# Designing a minibinder against a helix-turn-helix protein

A phenylalanine near the target's N-terminus lies within reach of both helices of the starting binder. The target is a DNA-binding helix-turn-helix protein, or possibly one domain of it, and the binder has 80 residues.

Target sequence: MHVRKFFKFVYHTINAVTFGGASMTEAELIIDRLYSLMRERNLTVNRLATLANITPSSLSSLIYRKSVPRVDMLHALCSALGITVHDFFDFPPYNEVEK

Starting binder: PSPGERAMLRLLIRISRALIRILRRRIARLERRREGERGDTPPAKFRRPRRESLRALREHKATVAQLEKYIREARAELAQ

Predicted complex (target, then binder):
């Protein structure tokens, strides 16, 4: 049992180190992008939620649970930020094709 | 442990030490980058790369700690 746990951890660590290891989830990528855009505009979670016509608790829950937002919520957030959904995803890996 | 299990534990220790060396080099590079940024604080609009570096730093340190724990346990088992 101990040997299998050790083997498994080493195996997963090799893969993580080999393939760039510290990859972010889809939700982490989207939430980091959202925070970056909010910082540029000097917006709080409450202010952005107001502009997007959603509750602050809905937006906070998305961020806290690290959930991928539904397209309708994402569209509302982008409209409030003054950008398109296309512009929102104009960053790696979403703006490139996997080679 | 059987002779096969002892051989496997010795191999896993060897691999783990190599991984720790790689991860420690990555930790050192990330720490140098953060120290350079401390002296010249970047504009707020570029803080996303700093946040990503901090997350990676924490993950690398946690992985090293877990590998070191496994090495200690494996060495204790081999000493029996």
């Amino acid at each position: 049992m101990h040997v299998r746990k050790f083997f498994k951890f080493v195996y997963h660590t090799i893969n993580a180190v080999t393939f760039g290891g510290a990859s972010m989830t889809e939700a982490e990528l989207i939430i980091d992008r959202l925070y970056s855009l909010m910082r540029e505009r000097n917006l709080t979670v409450n202010r952005l939620a107001t502009l997007a016509n959603i509750t602050p608790s809905s937006l906070s829950s998305l961020i806290y649970r690290k959930s991928v937002p539904r397209v309708d919520m994402l569209h509302a957030l982008c409209s409030a930020l003054g950008i398109t959904v296309h512009d929102f995803f104009d960053f790696p890996p979403y703006n490139e094709v996997e080679k | 442990p059987s002779p096969g299990e002892r051989a496997m534990l010795r191999l896993l220790i060897r691999i783990s030490r190599a991984l720790i060396r790689i991860l420690r080099r990555r930790i050192a590079r990330l720490e140098r980058r953060r120290e350079g940024e401390r002296g010249d604080t970047p504009p707020a609009k570029f803080r996303r790369p700093r946040r990503e570096s901090l997350r990676a730093l924490r993950e690398h340190k946690a992985t090293v700690a877990q590998l070191e724990k496994y090495i200690r346990e494996a060495r204790a088992e081999l000493a029996q």

That phenylalanine is Phe6, part of a hydrophobic helical stretch of the target that includes Phe9, Val10, Ile14 and Val17. Every structure and outcome described here is computed, and none is measured. Each design is built from, and compared with, the best one so far, called the parent.

## K45R/A74F

K45R/A74F is predicted to weaken binding greatly. Both positions are in the binder's second helix, where Lys45 has no lasting contact with the target and Ala74 rests against target Phe6. The variant cannot be placed reliably, so its contacts are unknown. A phenyl ring may be too large for the space that alanine fills, but the two edits cannot be separated here.

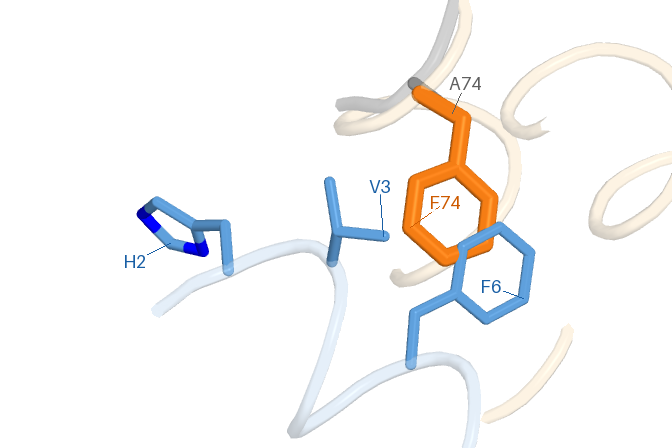
A74F near target His2, Val3 and Phe6, with the variant overlaid on the parent's pose; close-ups show old side chains in gray, new ones in orange and target residues in blue. Only one of the repeated predictions is pictured each time, with dashes for its possible hydrogen bonds; the text goes by what most predictions agree on, which may be fewer bonds.

## M8L/E59L

M8L/E59L has a predicted affinity similar to the parent's. In the first helix, Leu8 meets target Val3 as methionine does, a swap of one flexible hydrophobic group for a branched one. In the second, Glu59 only grazes target Ala22, and leucine finds no regular partner. The binder moves a little and its Ser16 leaves target Phe6. The starting design remains the parent.

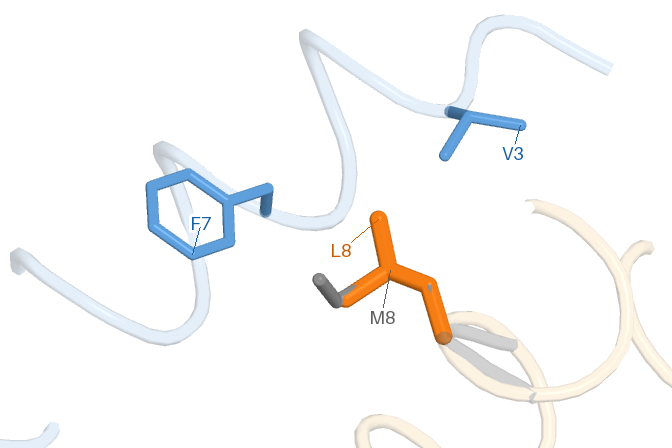
M8L beside target Val3 and Phe7, with the parent overlaid on the new pose.

## L19R

Predicted engagement of the target falls sharply with L19R. Leu19, in the binder's first helix, lies across target Thr13, Ile14 and Val17. With arginine there, no dependable binding arrangement emerges. The likely reason is that this largely nonpolar patch offers nothing to compensate a charged group for the water it must shed.

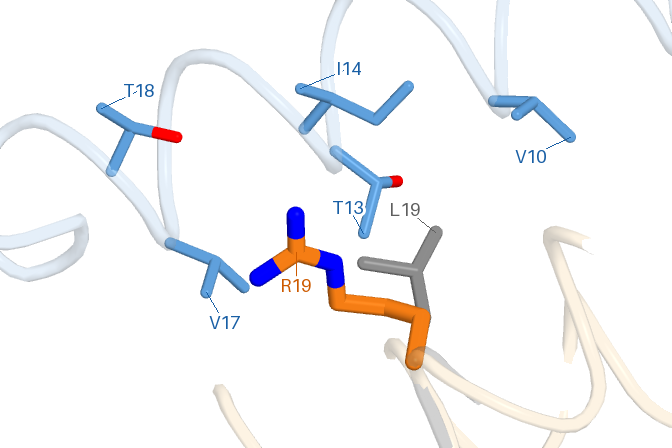
L19R near target Thr13, Ile14 and Val17, with the variant overlaid on the parent's pose.

## L12I/Y70F

L12I/Y70F seems, in the model, to hurt binding. Leu12 in the first helix touches target Phe6, Phe7 and Val10, whereas isoleucine touches Met1 and Phe6. Position 70 in the second helix keeps target Phe6 and Phe9 but exchanges Lys5 for Met1. The binder adopts a different orientation, so two chemically modest edits have a broad effect. Either the altered branching or the missing hydroxyl could be responsible.

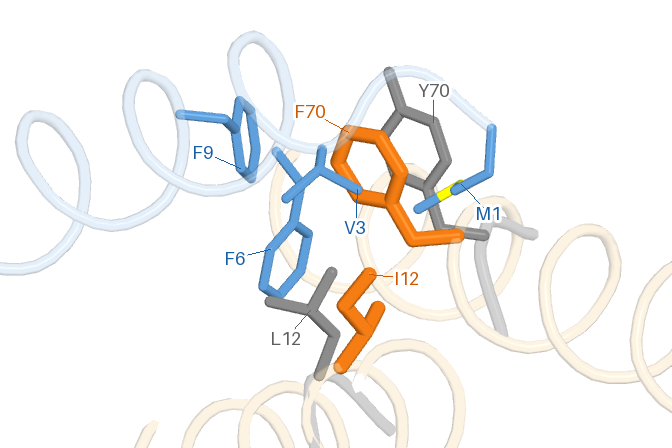
Y70F and L12I among target Met1, Val3, Phe6 and Phe9, with the parent overlaid on the new pose.

## L67D/E73H

Predicted binding worsens with L67D/E73H. Both edits are in the second helix. Leu67 leans on target Phe9, and aspartate keeps that contact while adding a hydrogen bond to target Thr13. His73 reaches target Met1, where glutamate has no stable partner. As the binder resettles, its Ile15 loses target Ile14. New contacts need not mean a better interface: a carboxylate beside an aromatic ring may cost more than the hydrogen bond repays, although neither edit is tested alone.

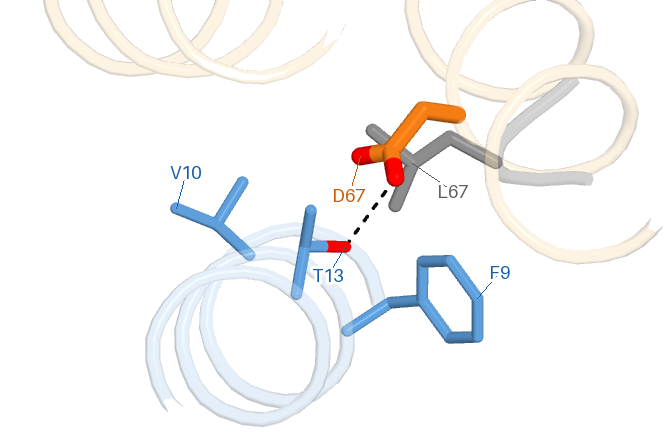
L67D beside target Phe9, Val10 and Thr13.

## K45E

As far as predicted binding goes, K45E is neutral. Neither lysine nor glutamate at this second-helix position stays in touch with the target, though the binder moves somewhat. Tolerance of a charge reversal suggests that the position matters little in this parent. It also points toward A74F as the cause of the K45R/A74F loss, without proving it.

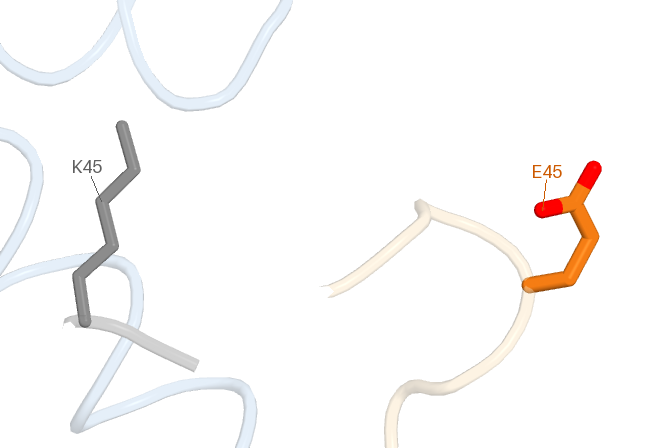
K45E, with the parent overlaid on the new pose and no target residue close enough to draw.

## L12M

L12M weakens predicted binding. Of leucine's partners, target Phe6, Phe7 and Val10, methionine retains only Phe6. The first helix readjusts, bringing binder Met8 and Ile15 onto target Phe7, while Ile15 gives up target Ile14 and Leu9 gives up target Val3. Hydrophobicity alone is evidently not enough. Both replacements tried at position 12 lose target Phe7 and Val10, which suggests that leucine's shape suits this spot.

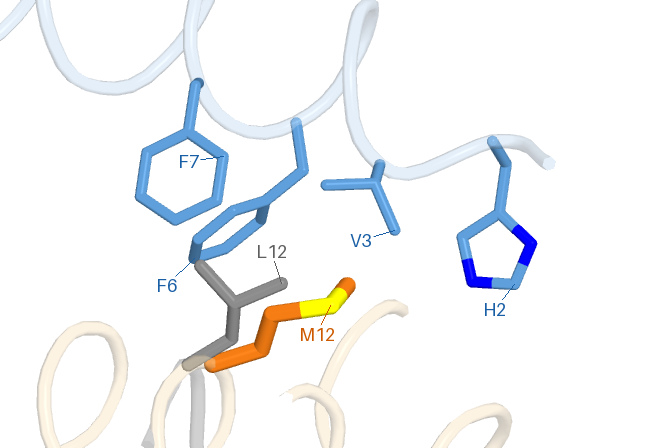
L12M near target Val3, Phe6 and Phe7, with the parent overlaid on the new pose.

## A44Q

The A44Q variant's predicted affinity is about the same as the parent's. Position 44 in the second helix has no persistent target contact with either side chain, despite some movement of the binder. A longer polar group presumably just meets solvent. The parent is still the starting design.

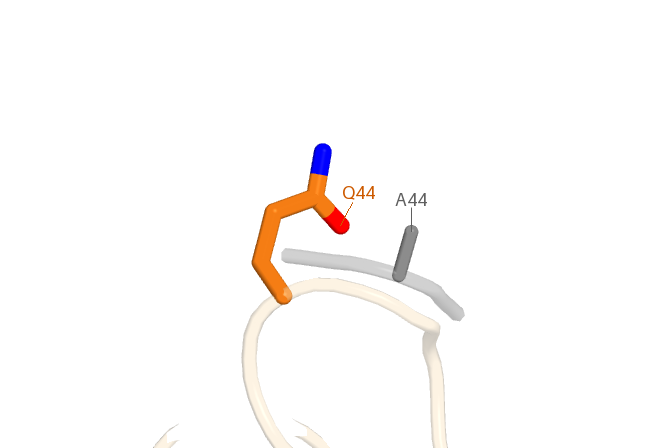
A44Q, with the parent overlaid on the new pose and no target residue near enough to show.

## S16D/T63I

Modelled engagement drops steeply with S16D/T63I. Ser16 in the first helix sits against target Phe6, and Thr63 in the second against target Phe9. The variant yields no trustworthy complex. Aspartate may bring an unwelcome charge to one ring, or isoleucine may crowd the other, and this design cannot tell those explanations apart.

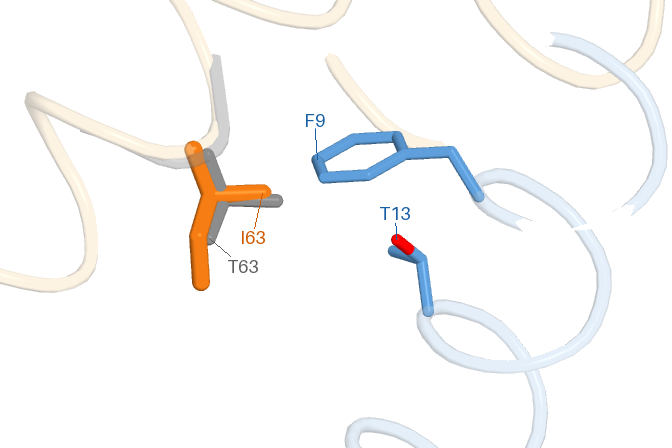
T63I near target Phe9 and Thr13, with the variant overlaid on the parent's pose.

## D40Y/R51Q

D40Y/R51Q appears to help predicted binding. Asp40, in the loop between the binder's helices, has no regular target partner. Tyrosine there reaches target Asn46, Pro56 and Ser60 and hydrogen-bonds to Ser60. Position 51 in the second helix stays out of the interface before and after.

The binder also repositions, so that its Arg29 meets target Met24 and Asp32, and its Arg32 forms a salt bridge with target Asp32. The aromatic ring plausibly anchors the loop on a second patch of the target, although a contribution from R51Q cannot be excluded. This design becomes the parent.

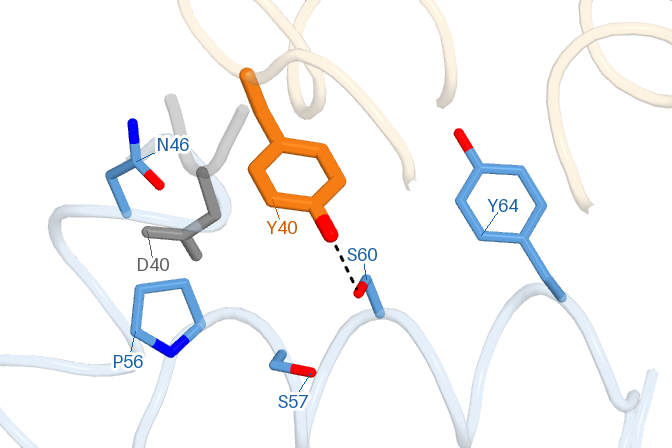
D40Y near target Asn46, Pro56, Ser60 and Tyr64, with the previous parent overlaid on the new pose.

## G36A

With G36A, predicted binding worsens. Gly36, near the end of the binder's first helix, makes a backbone hydrogen bond with the backbone of target Val45. Alanine preserves it and adds contact with target Tyr35 and Met38. However, binder Glu35 loses target Arg39, and binder Glu37 loses its packing against target Tyr35. The helix may approach so closely here that even a methyl group displaces its neighbours.

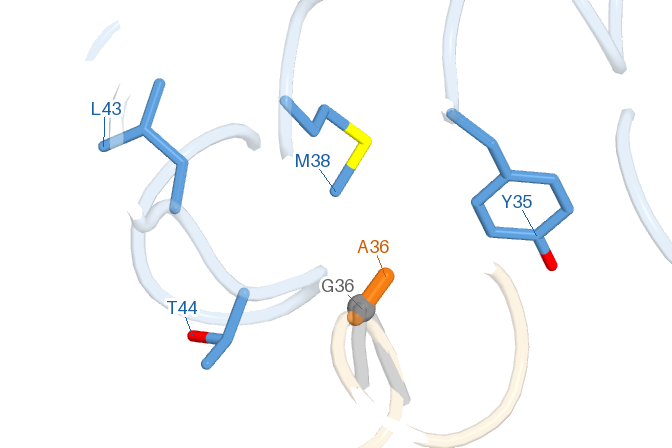
G36A among target Tyr35, Met38, Leu43 and Thr44.

## G36A/Q66K

G36A/Q66K is detrimental to predicted binding. Ala36 again keeps the backbone bond to target Val45 and touches target Tyr35. In the second helix, Lys66 lies against target Phe9 as glutamine does. Binder Glu35 and Glu37 lose the same contacts as with G36A alone, and binder Arg32 loses its packing against target Ser36. The alanine could account for the decline by itself, and the lysine does not rescue it.

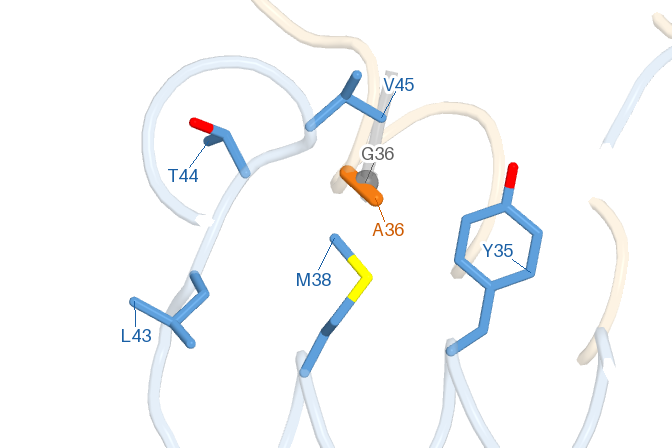
G36A in the double variant, near target Tyr35, Met38 and Val45.

## P49Q

P49Q improves predicted binding. Pro49 in the second helix makes no sustained target contact. Glutamine lies against target Tyr64 and hydrogen-bonds to its backbone, a role suited to a long side chain with an amide tip. Removing proline also restores a backbone NH, which may steady the helix. The edit is carried forward with D40Y/R51Q.

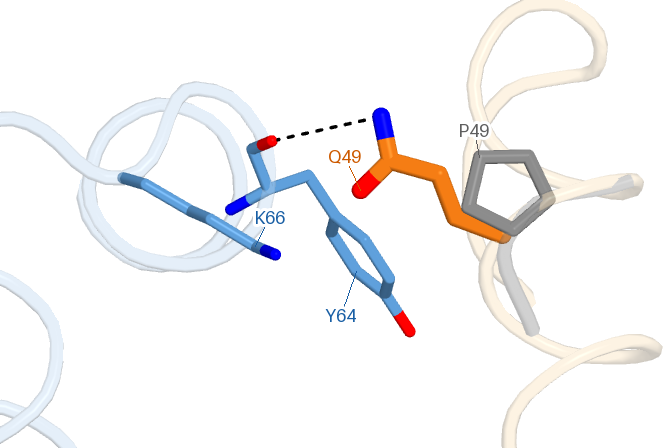
P49Q beside target Tyr64 and Lys66.

## R33K

R33K gives a higher predicted affinity than the parent. Both arginine and lysine at this first-helix position rest on target Tyr35, so the visible changes lie elsewhere. Binder Tyr40 gains target Leu59, Ile63 and Tyr64, while binder Glu37 loses a hydrogen bond to target Tyr64 and binder Phe46 leaves target Arg65. Lysine keeps the charge with a smaller end group, perhaps letting the loop's tyrosine settle among hydrophobic residues. This variant is the new parent.

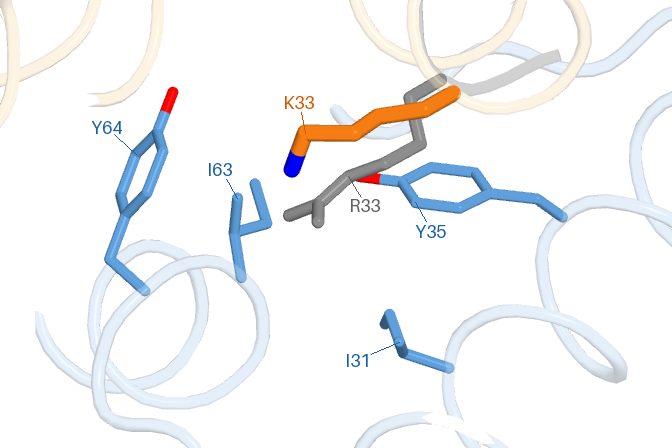
R33K near target Ile31, Tyr35, Ile63 and Tyr64.

## Y40F/A74R

Computed engagement declines heavily with Y40F/A74R. In the loop, Phe40 keeps target Val45, Ile63 and Tyr64 but trades Asn46 and Leu59 for Tyr35 and Met38. In the second helix, Arg74 loses the contact that alanine makes with target Phe6. Binder Ile15 and Leu19 also lose target Ile14 and Val17, respectively.

Both patches are disturbed, so neither edit can take the blame alone. Still, both designs that enlarge position 74 fare much worse, consistent with limited room there.

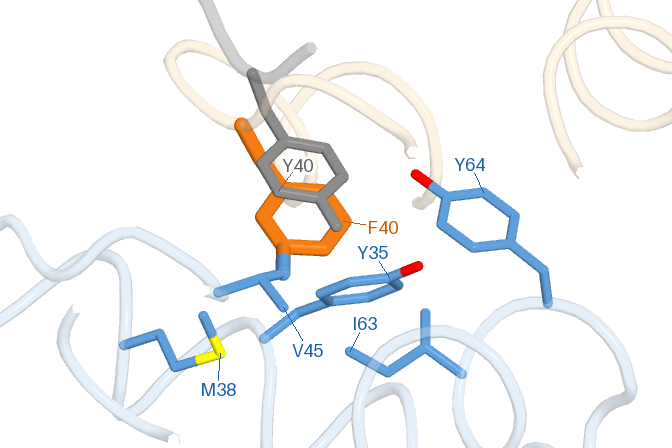
Y40F among target Tyr35, Met38, Val45, Ile63 and Tyr64, with the parent overlaid on the new pose.

## F46Y

Predicted binding holds with F46Y. Phe46 in the second helix lies against target Tyr64, and tyrosine keeps that contact while also reaching target Ser60. Binder Arg38 picks up target Thr44. The shared aromatic ring probably does the useful work, since the additions bring no clear gain. The edit is not kept.

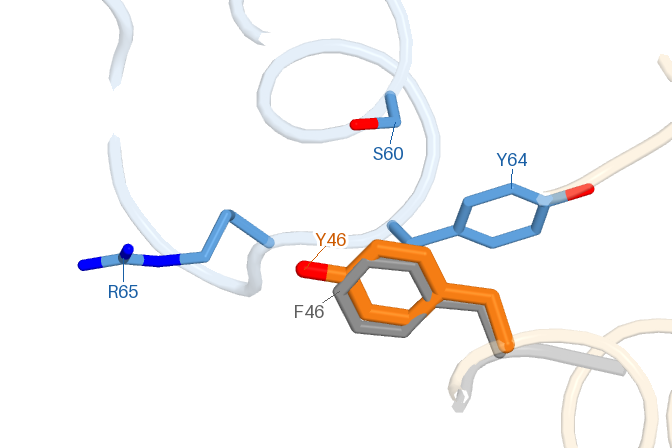
F46Y beside target Ser60, Tyr64 and Arg65.

## What this target wants from a binder

The best design overall carries R33K/D40Y/P49Q/R51Q. It is predicted to bind far better than the starting design, and its interface is modelled with confidence.

Final binder: PSPGERAMLRLLIRISRALIRILRRRIARLERKREGERGYTPPAKFRRQRQESLRALREHKATVAQLEKYIREARAELAQ

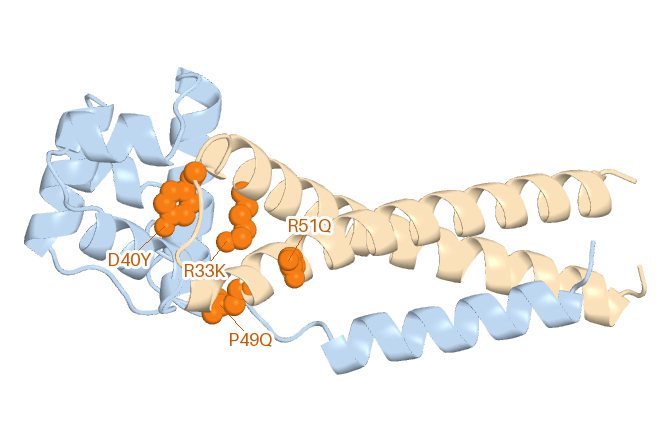
The final complex, with the target in pale blue, the binder in pale orange and side chains that differ from the start as orange spheres.

The predictions favor a binder that covers two patches. On the target's N-terminal helix, they favor nonpolar side chains of the appropriate shape: binder Leu12 against target Phe6, Phe7 and Val10, and binder Leu19 against target Thr13, Ile14 and Val17. Binder Leu67, Tyr70 and the small Ala74 complete the cover of target Phe9 and Phe6, though these positions are tested only in paired edits.

On the second patch, they favor tyrosine at binder position 40, among target Val45, Asn46, Leu59, Ile63 and Tyr64. They also favor glutamine at 49 beside target Tyr64, lysine at 33 against target Tyr35, and glycine at 36, where the backbones meet. Either phenylalanine or tyrosine serves at 46. Salt bridges from binder Arg32 to target Asp32 and from binder Glu35 to target Arg39 accompany this arrangement.

The predictions disfavor charge on the hydrophobic patch, most clearly at binder position 19, as well as replacing Leu12 or adding bulk at 36 and probably 74. The edits tried alone at positions with no target contact before or after, 44 and 45, make little predicted difference.